# Mutating a nanobody at its interface with a RusA-like resolvase

The starting design is a 116-residue nanobody (VHH) set against a RusA-like Holliday junction resolvase from an unclassified Bosea, possibly one domain of the full protein.

Target: MKVVQLDLPLPVSANRIWRTTKTGRTYLNPEYKDWRKAALTSLWTQKPAGGFPYFSGAFDAQITVALKMRGDIDNRIKPLLDFLASAGIIENDKHAHGASITRSADVRAGMCRVHVYETKEAA

Starting nanobody: QVQLVESGGGLVQPRGSLRLSCAASGFISSIYYISWYRQAPGKEREMVSTIYIRLDMANYSDSVKGRFTISRDNAKNTVYLHMNSLKPEDTAVYYCNARTSSGNPWGQGTQVTVSS

Predicted structure:
């Protein structure tokens, strides 16, 4: 059974990933770029000896954020799944069977916990 | 499928420099990241550096940080490991490895020897 559990910095909200210039061009928000760098560093320090498993099919994601995190919690799901895809842990977020996000006292402000596991009906 | 071929290894004096190449062919678009590993005789293989293609970011082990730089040339589908300030402890066979959607292929390795 494939399972990954990660402690990551809390991403910027999904509506803040991109910015637009006066001429209509889009570019990545520098705050989002900085978050990805921090997330990659955290991923690197948590890498198991054999590497992370790769989820090519259906998966479930359980995300936990700090109890007093400001703003809408659902806006944090997309940047986390996009990051996992770009980091080669999941193939594509379209394969998510389910994704949940919950507040908890066990998570420090500014952090989140991500638990990814293979969906048992994928067989 | 993805195939990897390393080159650029050789004999070099201490404090010297060397550039290794990892040429990728096949389904290049399936590559998420490319890593350099090294293995000295009698030691376990250790990760040296990784370049995350889709994030355009790199990480380094503490033993090489500040001395080695990983880069890529998209036109040549090649990843480079620029090694500076080389030490005898850097003597090893250097391998590249890719994380792809269909597997984690390895190259055959290239020997780097830093004379003492």

Numbering runs sequentially along each chain and follows no antibody scheme. The nanobody's CDR2 lies on a helical face, with Tyr52, Leu55 and Met57 covering the target's Arg36, Lys37, Leu40 and Ser86. Its Thr50, Asn59 and framework Met47 surround target Trp44. Tyr32 of CDR1 and Arg99 of CDR3 reach the target loops around Tyr54 and Gly88.

All structures and binding effects here are calculated, and only experiments could confirm them. Each step mutates the baseline, meaning the best design so far, and is compared with it.

## Step 1: Tyr52→Met and Leu55→Thr

The nanobody's Tyr52 rests on target Leu40, and its Leu55 on target Arg36 and Ser86. Replacing both greatly reduces predicted binding and leaves no reliable pose. Both new side chains are smaller, so lost nonpolar coverage is plausible, though their effects cannot be separated.

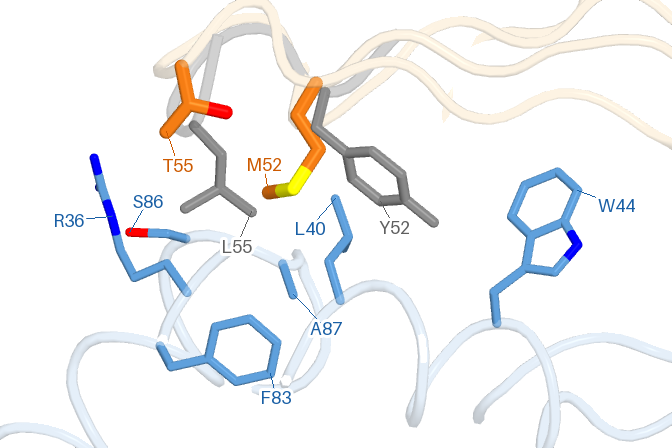
Tyr52→Met and Leu55→Thr overlaid on the baseline pose near target Arg36, Leu40 and Ser86, with old side chains gray, new ones orange and target residues blue. These views use one predicted model apiece and draw its polar contacts as dashes; some don't hold up in repeat predictions, and the text doesn't count them.

## Step 2: Tyr33→Gln

In CDR1, Tyr33 only grazes the target's Lys47 and Ala87. The glutamine variant ranks lower, and its placement is uncertain. Such light contacts do not explain the drop.

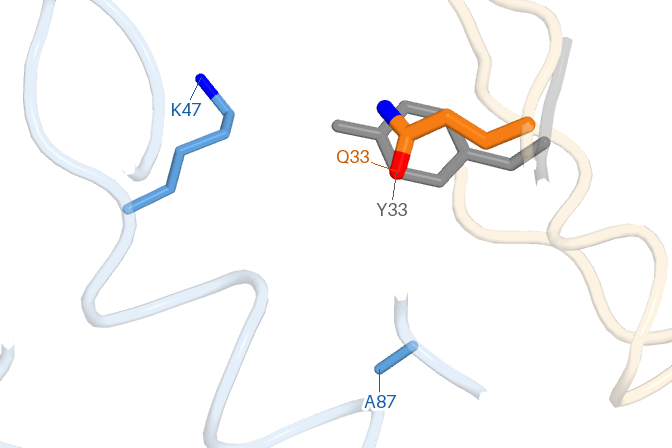
Tyr33→Gln beside target Lys47 and Ala87.

## Step 3: Ser101→Tyr

Ser101 in CDR3 just brushes target Tyr54. With tyrosine here, the modelled interaction gets weaker and the pose is unresolved. Neighboring aromatic rings can stack, but this position may lack the room or the angle.

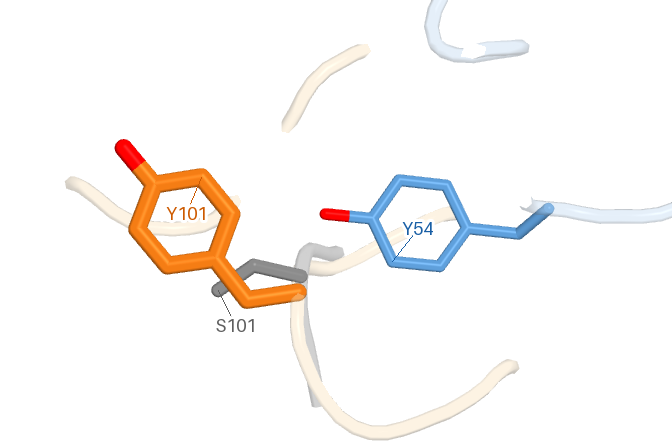
Ser101→Tyr near target Tyr54.

## Step 4: Arg99→Ile

The nanobody's Arg99 hydrogen-bonds to the backbone of target Phe52, Pro53 and Gly88 while lying against Tyr54. Isoleucine gives much lower predicted affinity, with no dependable pose. A short hydrocarbon side chain cannot donate hydrogen bonds to backbone carbonyls, which probably accounts for the loss.

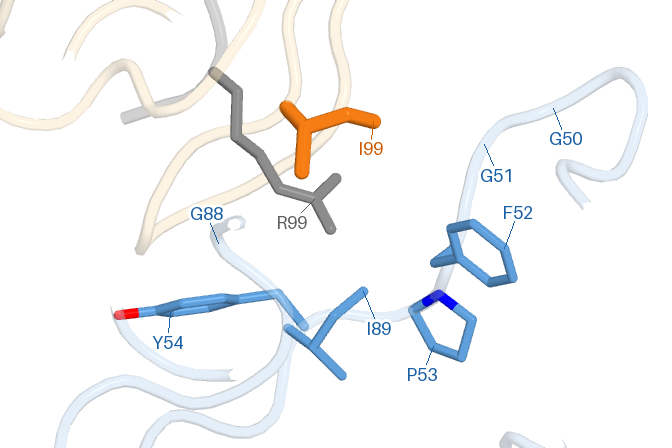
Arg99→Ile among target Phe52, Pro53, Tyr54 and Gly88.

## Step 5: Asn59→Asp

Asn59 in CDR2 sits against target Trp44. Aspartate is far inferior by the score, and the complex cannot be placed with confidence. The shape hardly changes, so the likely cost is a negative charge pressed against an indole ring, or the loss of the amide's donor group.

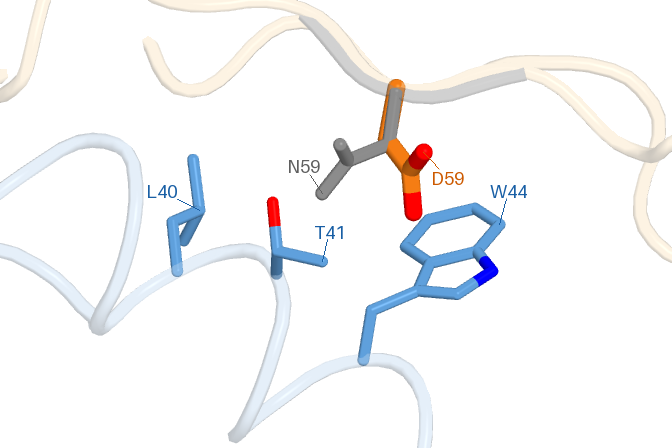
Asn59→Asp overlaid on the baseline pose near target Leu40 and Trp44.

## Step 6: Tyr52→His and Ser101→Asn

This pair changes the nanobody's tyrosine on target Leu40 and its serine at the edge of target Tyr54. The variant ranks far lower and has no trustworthy pose. A smaller, more polar ring may cover leucine poorly, but the asparagine could also contribute.

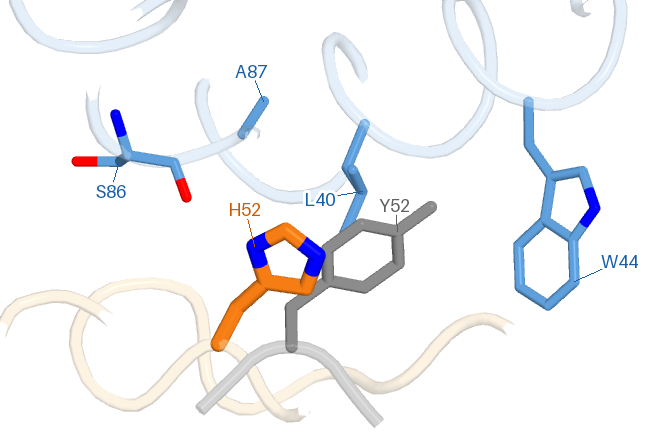
Tyr52→His near target Leu40, Trp44 and Ala87.

## Step 7: Arg99→Trp

Tryptophan replaces the arginine that bonds to the target's loop backbone and leans on Tyr54. Predicted binding is reduced, though less than with isoleucine, and the pose is uncertain. The indole might recover some surface contact without matching arginine's reach and hydrogen bonding.

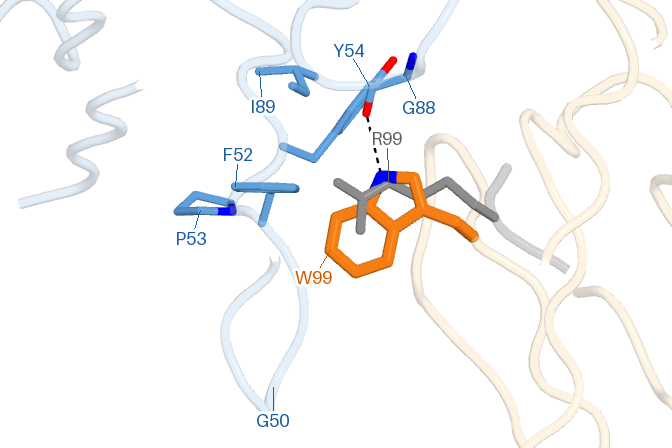
Arg99→Trp near target Phe52, Pro53, Tyr54 and Gly88.

## Step 8: Ser101→Trp

The serine skimming target Tyr54 becomes the largest side chain available. The modelled interaction gets much weaker, and no clear pose emerges. As with tyrosine, crowding is a reasonable guess.

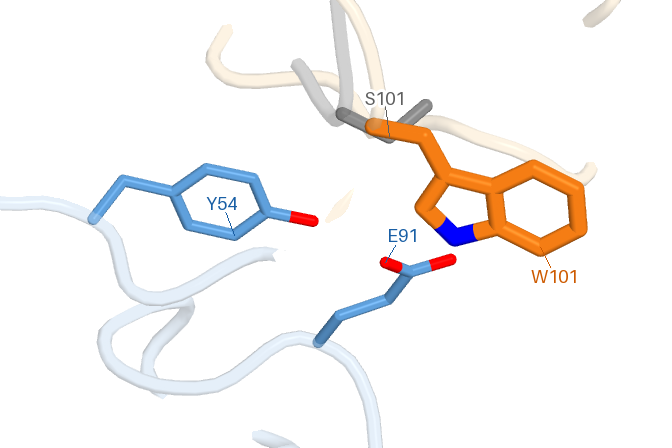
Ser101→Trp near target Tyr54 and Glu91.

## Step 9: Ser101→Asp

Here the same serine, in faint contact with target Tyr54, becomes a small acidic residue. Predicted affinity is much lower, again without a reliable pose. Bulk alone therefore seems not to explain this position. Repulsion from the nearby target Glu91 is possible, as is a role for serine in shaping CDR3.

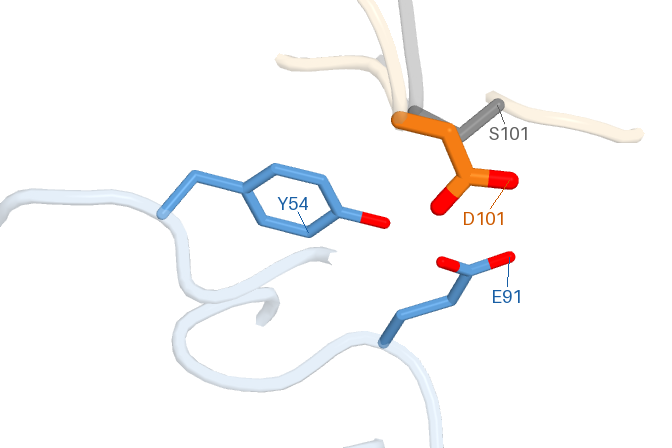
Ser101→Asp overlaid on the baseline pose near target Tyr54 and Glu91.

## Step 10: Arg54→Gln

The nanobody's Arg54, in CDR2, makes only glancing contact with target Ser86. Glutamine is inferior by the score and leaves the placement in doubt. The mutation removes a positive charge, but the contacts offer no clear explanation.

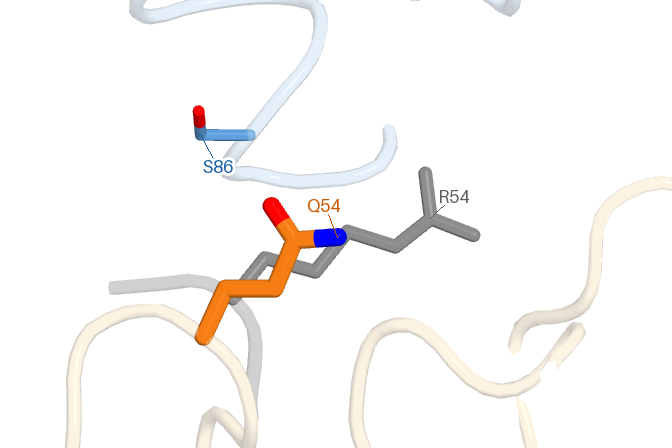
Arg54→Gln beside target Ser86.

## Step 11: Tyr52→Asp and Asn59→Arg

Charges replace the nanobody residues lying on target Leu40 and Trp44, respectively. Predicted binding falls sharply, with no credible pose. Either charge could be costly to bury on this largely nonpolar surface.

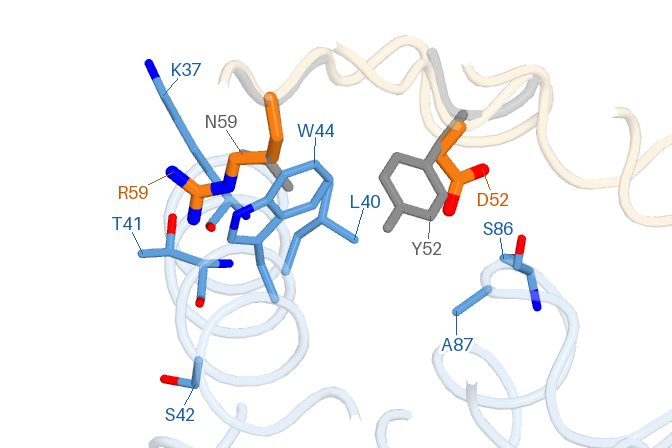
Tyr52→Asp and Asn59→Arg overlaid on the baseline pose near target Lys37, Leu40 and Trp44.

## Step 12: Tyr32→Phe

The nanobody's Tyr32 packs against target Tyr54 and Gly88 and also hydrogen-bonds to Tyr54. Removing its hydroxyl leaves predicted binding essentially unchanged, so the baseline stays. Phenylalanine keeps the packing without the hydrogen bond, suggesting that the bond adds little.

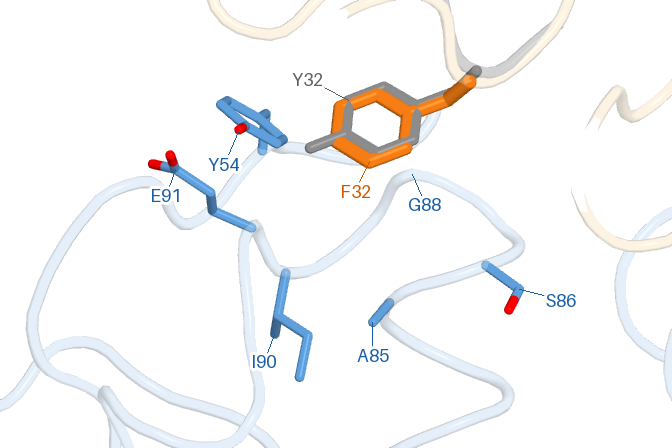
Tyr32→Phe near target Tyr54, Gly88 and Glu91.

## Step 13: Asn59→Ala and Arg99→Tyr

Asn59 touches target Trp44, while Arg99 bonds to the target's loop backbone. The double mutant ranks far lower, and its pose is unsettled. Losing arginine could be enough, judging by steps 4 and 7, so this says little about alanine at 59.

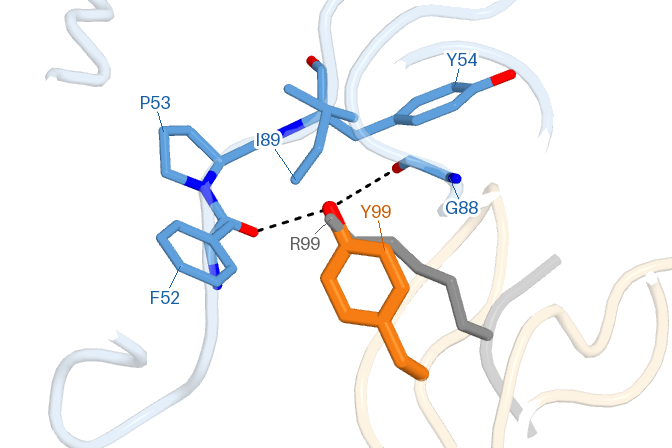
Arg99→Tyr near target Phe52, Pro53, Tyr54 and Gly88.

## Step 14: Tyr32→Ile

A branched aliphatic side chain replaces the ring that contacts target Tyr54 and Gly88. The modelled interaction gets much stronger, and this variant becomes the baseline.

Ile32 still packs against both residues, without the hydrogen bond. Elsewhere, the nanobody's Tyr33 settles onto target Gly88 and its Asn59 bonds to the backbone of target Leu40, while Arg99 loses its bonds to target Phe52 and Gly88. Since phenylalanine made little difference, the gain probably comes from shape, with a less bulky nonpolar group letting the surfaces sit together better.

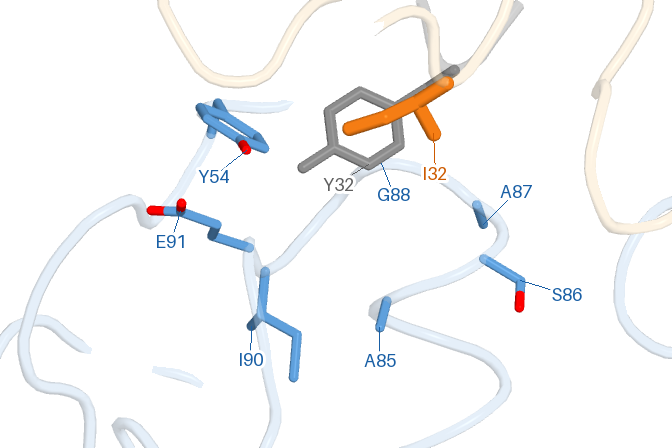
Tyr32→Ile near target Tyr54, Ala87, Gly88 and Glu91.

## Step 15: Tyr52→Ser

In this baseline, the nanobody's Tyr52 covers target Leu40 and Ala87. Serine is far inferior by the score.

Ser52 contacts target Trp44 instead. The nanobody's Met47 comes away from target Trp44 and Lys47, and its Tyr33 from Gly88. Arg54 gains contacts with target Ala85 and Ser86, and Arg99 regains its bond to target Phe52, but these apparently cannot compensate. This single mutation suggests that the ring fills a space that helps seat the wider interface.

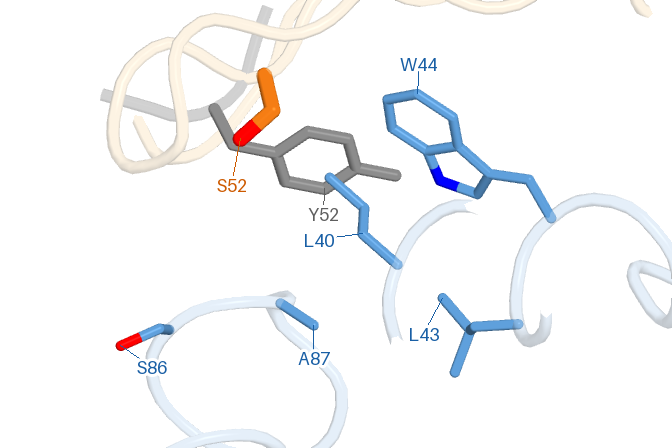
Tyr52→Ser near target Leu40, Trp44 and Ala87.

## Step 16: Ile32→Met and Tyr33→Gln

Ile32 lies against target Tyr54 and Gly88, and Tyr33 against target Ala87 and Gly88. Changing both improves predicted binding, and the pair is carried forward.

Met32 keeps the contact with target Tyr54 and reaches Glu91, while Gln33 has only slight contact. The nanobody's Met47 forms a backbone-to-backbone hydrogen bond with target Ala49, and Arg99 bonds to the backbone of target Phe52 and Pro53. In exchange, Met57 leaves target Arg36 and Asn59 leaves target Leu40.

Flexible side chains may let the nanobody settle toward the loops. Gln33 ranked lower alone in step 2, but position 32 was tyrosine then, so neither mutation can take sole credit.

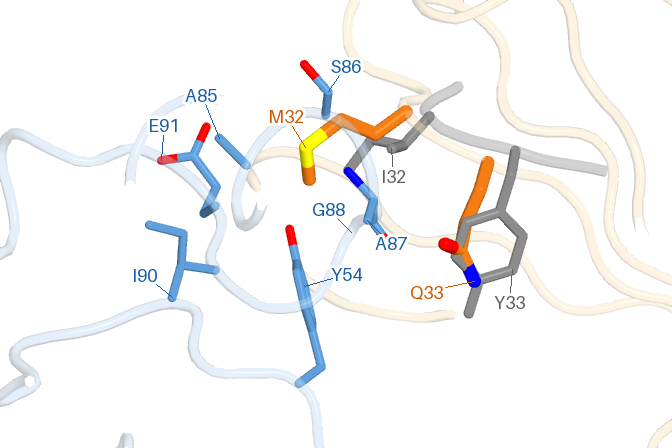
Ile32→Met and Tyr33→Gln near target Tyr54, Ala87, Gly88 and Glu91.

## Step 17: Tyr52→Trp

A larger aromatic replaces the nanobody's tyrosine over target Leu40 and Ala87. Predicted affinity is about the same, and tyrosine is retained. Trp52 keeps those contacts, adds packing on target Trp44 and hydrogen-bonds to the Ala87 backbone. A large ring seems to be what matters, with the extra contacts bringing no net benefit.

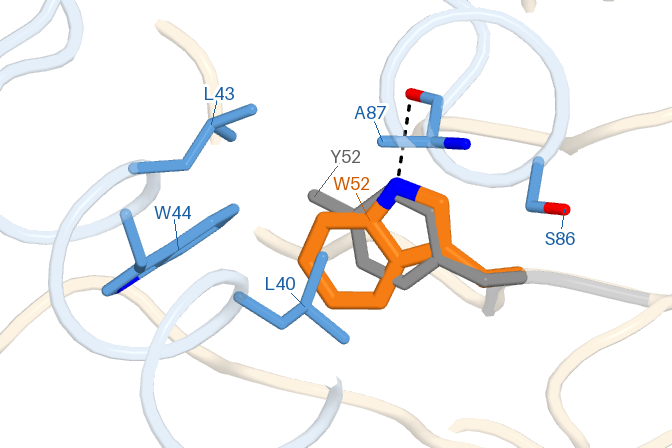
Tyr52→Trp near target Leu40, Trp44 and Ala87.

## Step 18: Met32→Ser and Thr50→Trp

Met32 contacts target Tyr54 and Glu91, and Thr50 sits on target Trp44. Shrinking one while enlarging the other makes the modelled interaction much weaker and the pose unreliable. The cause could be lost packing at 32, crowding at 50, or both.

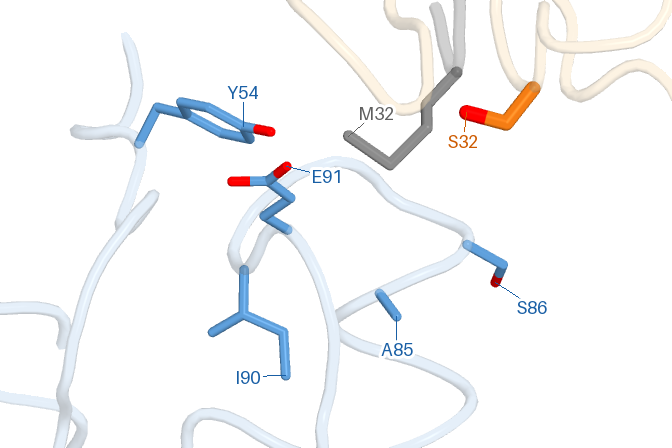
Met32→Ser near target Tyr54 and Glu91.

## Step 19: Asn59→Gly

This mutation removes the side chain that rests on target Trp44. The variant ranks higher and becomes the baseline.

Gly59 hardly contacts Trp44, but the nanobody's Tyr52 now hydrogen-bonds to it. Framework Glu46 meets target Ala49, and Met57 returns to target Arg36. The nanobody's Tyr60 loses a backbone hydrogen bond to Trp44, and Arg99 loses its bond to target Pro53. Clearing space probably lets the neighbors fit better around the tryptophan, whereas aspartate kept the bulk and added charge.

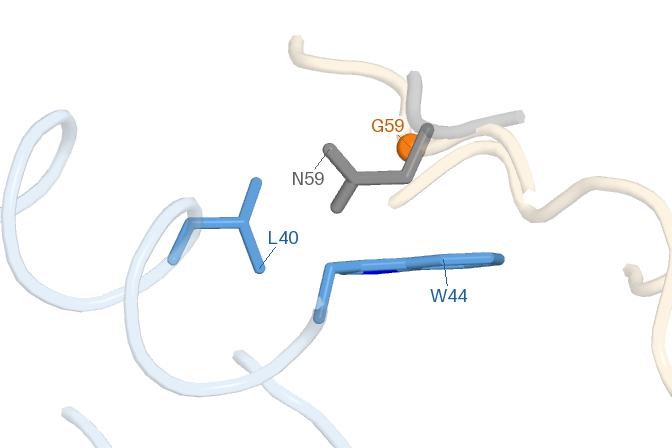
Asn59→Gly near target Leu40 and Trp44.

## The resulting design and what the target favors

The best design carries Tyr32→Met, Tyr33→Gln and Asn59→Gly. It ranks far higher than the start, and its interface is predicted with confidence.

Final nanobody: QVQLVESGGGLVQPRGSLRLSCAASGFISSIMQISWYRQAPGKEREMVSTIYIRLDMAGYSDSVKGRFTISRDNAKNTVYLHMNSLKPEDTAVYYCNARTSSGNPWGQGTQVTVSS

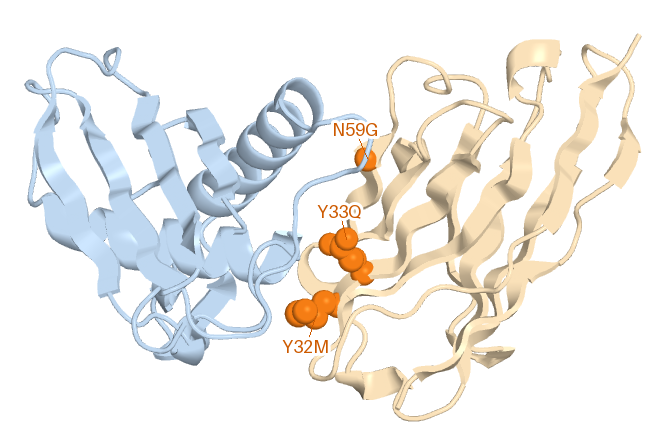
The final complex, with the target pale blue, the nanobody pale orange and the side chains that differ from the start as orange spheres.

On the helical face, the predictions favor a large aromatic, tyrosine or tryptophan, at nanobody position 52 over target Leu40 and Ala87. Leu55 and Met57 extend the nonpolar cover toward target Arg36, though neither was changed alone. Around target Trp44, the preferred arrangement is Met47 and Thr50 in contact, with glycine at 59 leaving room.

At the loops, the predictions favor an aliphatic residue at nanobody position 32 against target Tyr54: isoleucine, or methionine paired with Gln33. They also favor Arg99, which in the final model bonds to the backbone of target Phe52 and Gly88, while the nanobody's Thr100 and Asn104 add contacts with target Tyr54.

The predictions argue against a small polar residue at nanobody position 52, aspartate at 59, a hydrophobic replacement for Arg99, and bulky or acidic residues at 101. They also favor keeping Arg54 and Ser101, a reminder that lightly contacting residues are not always free to change.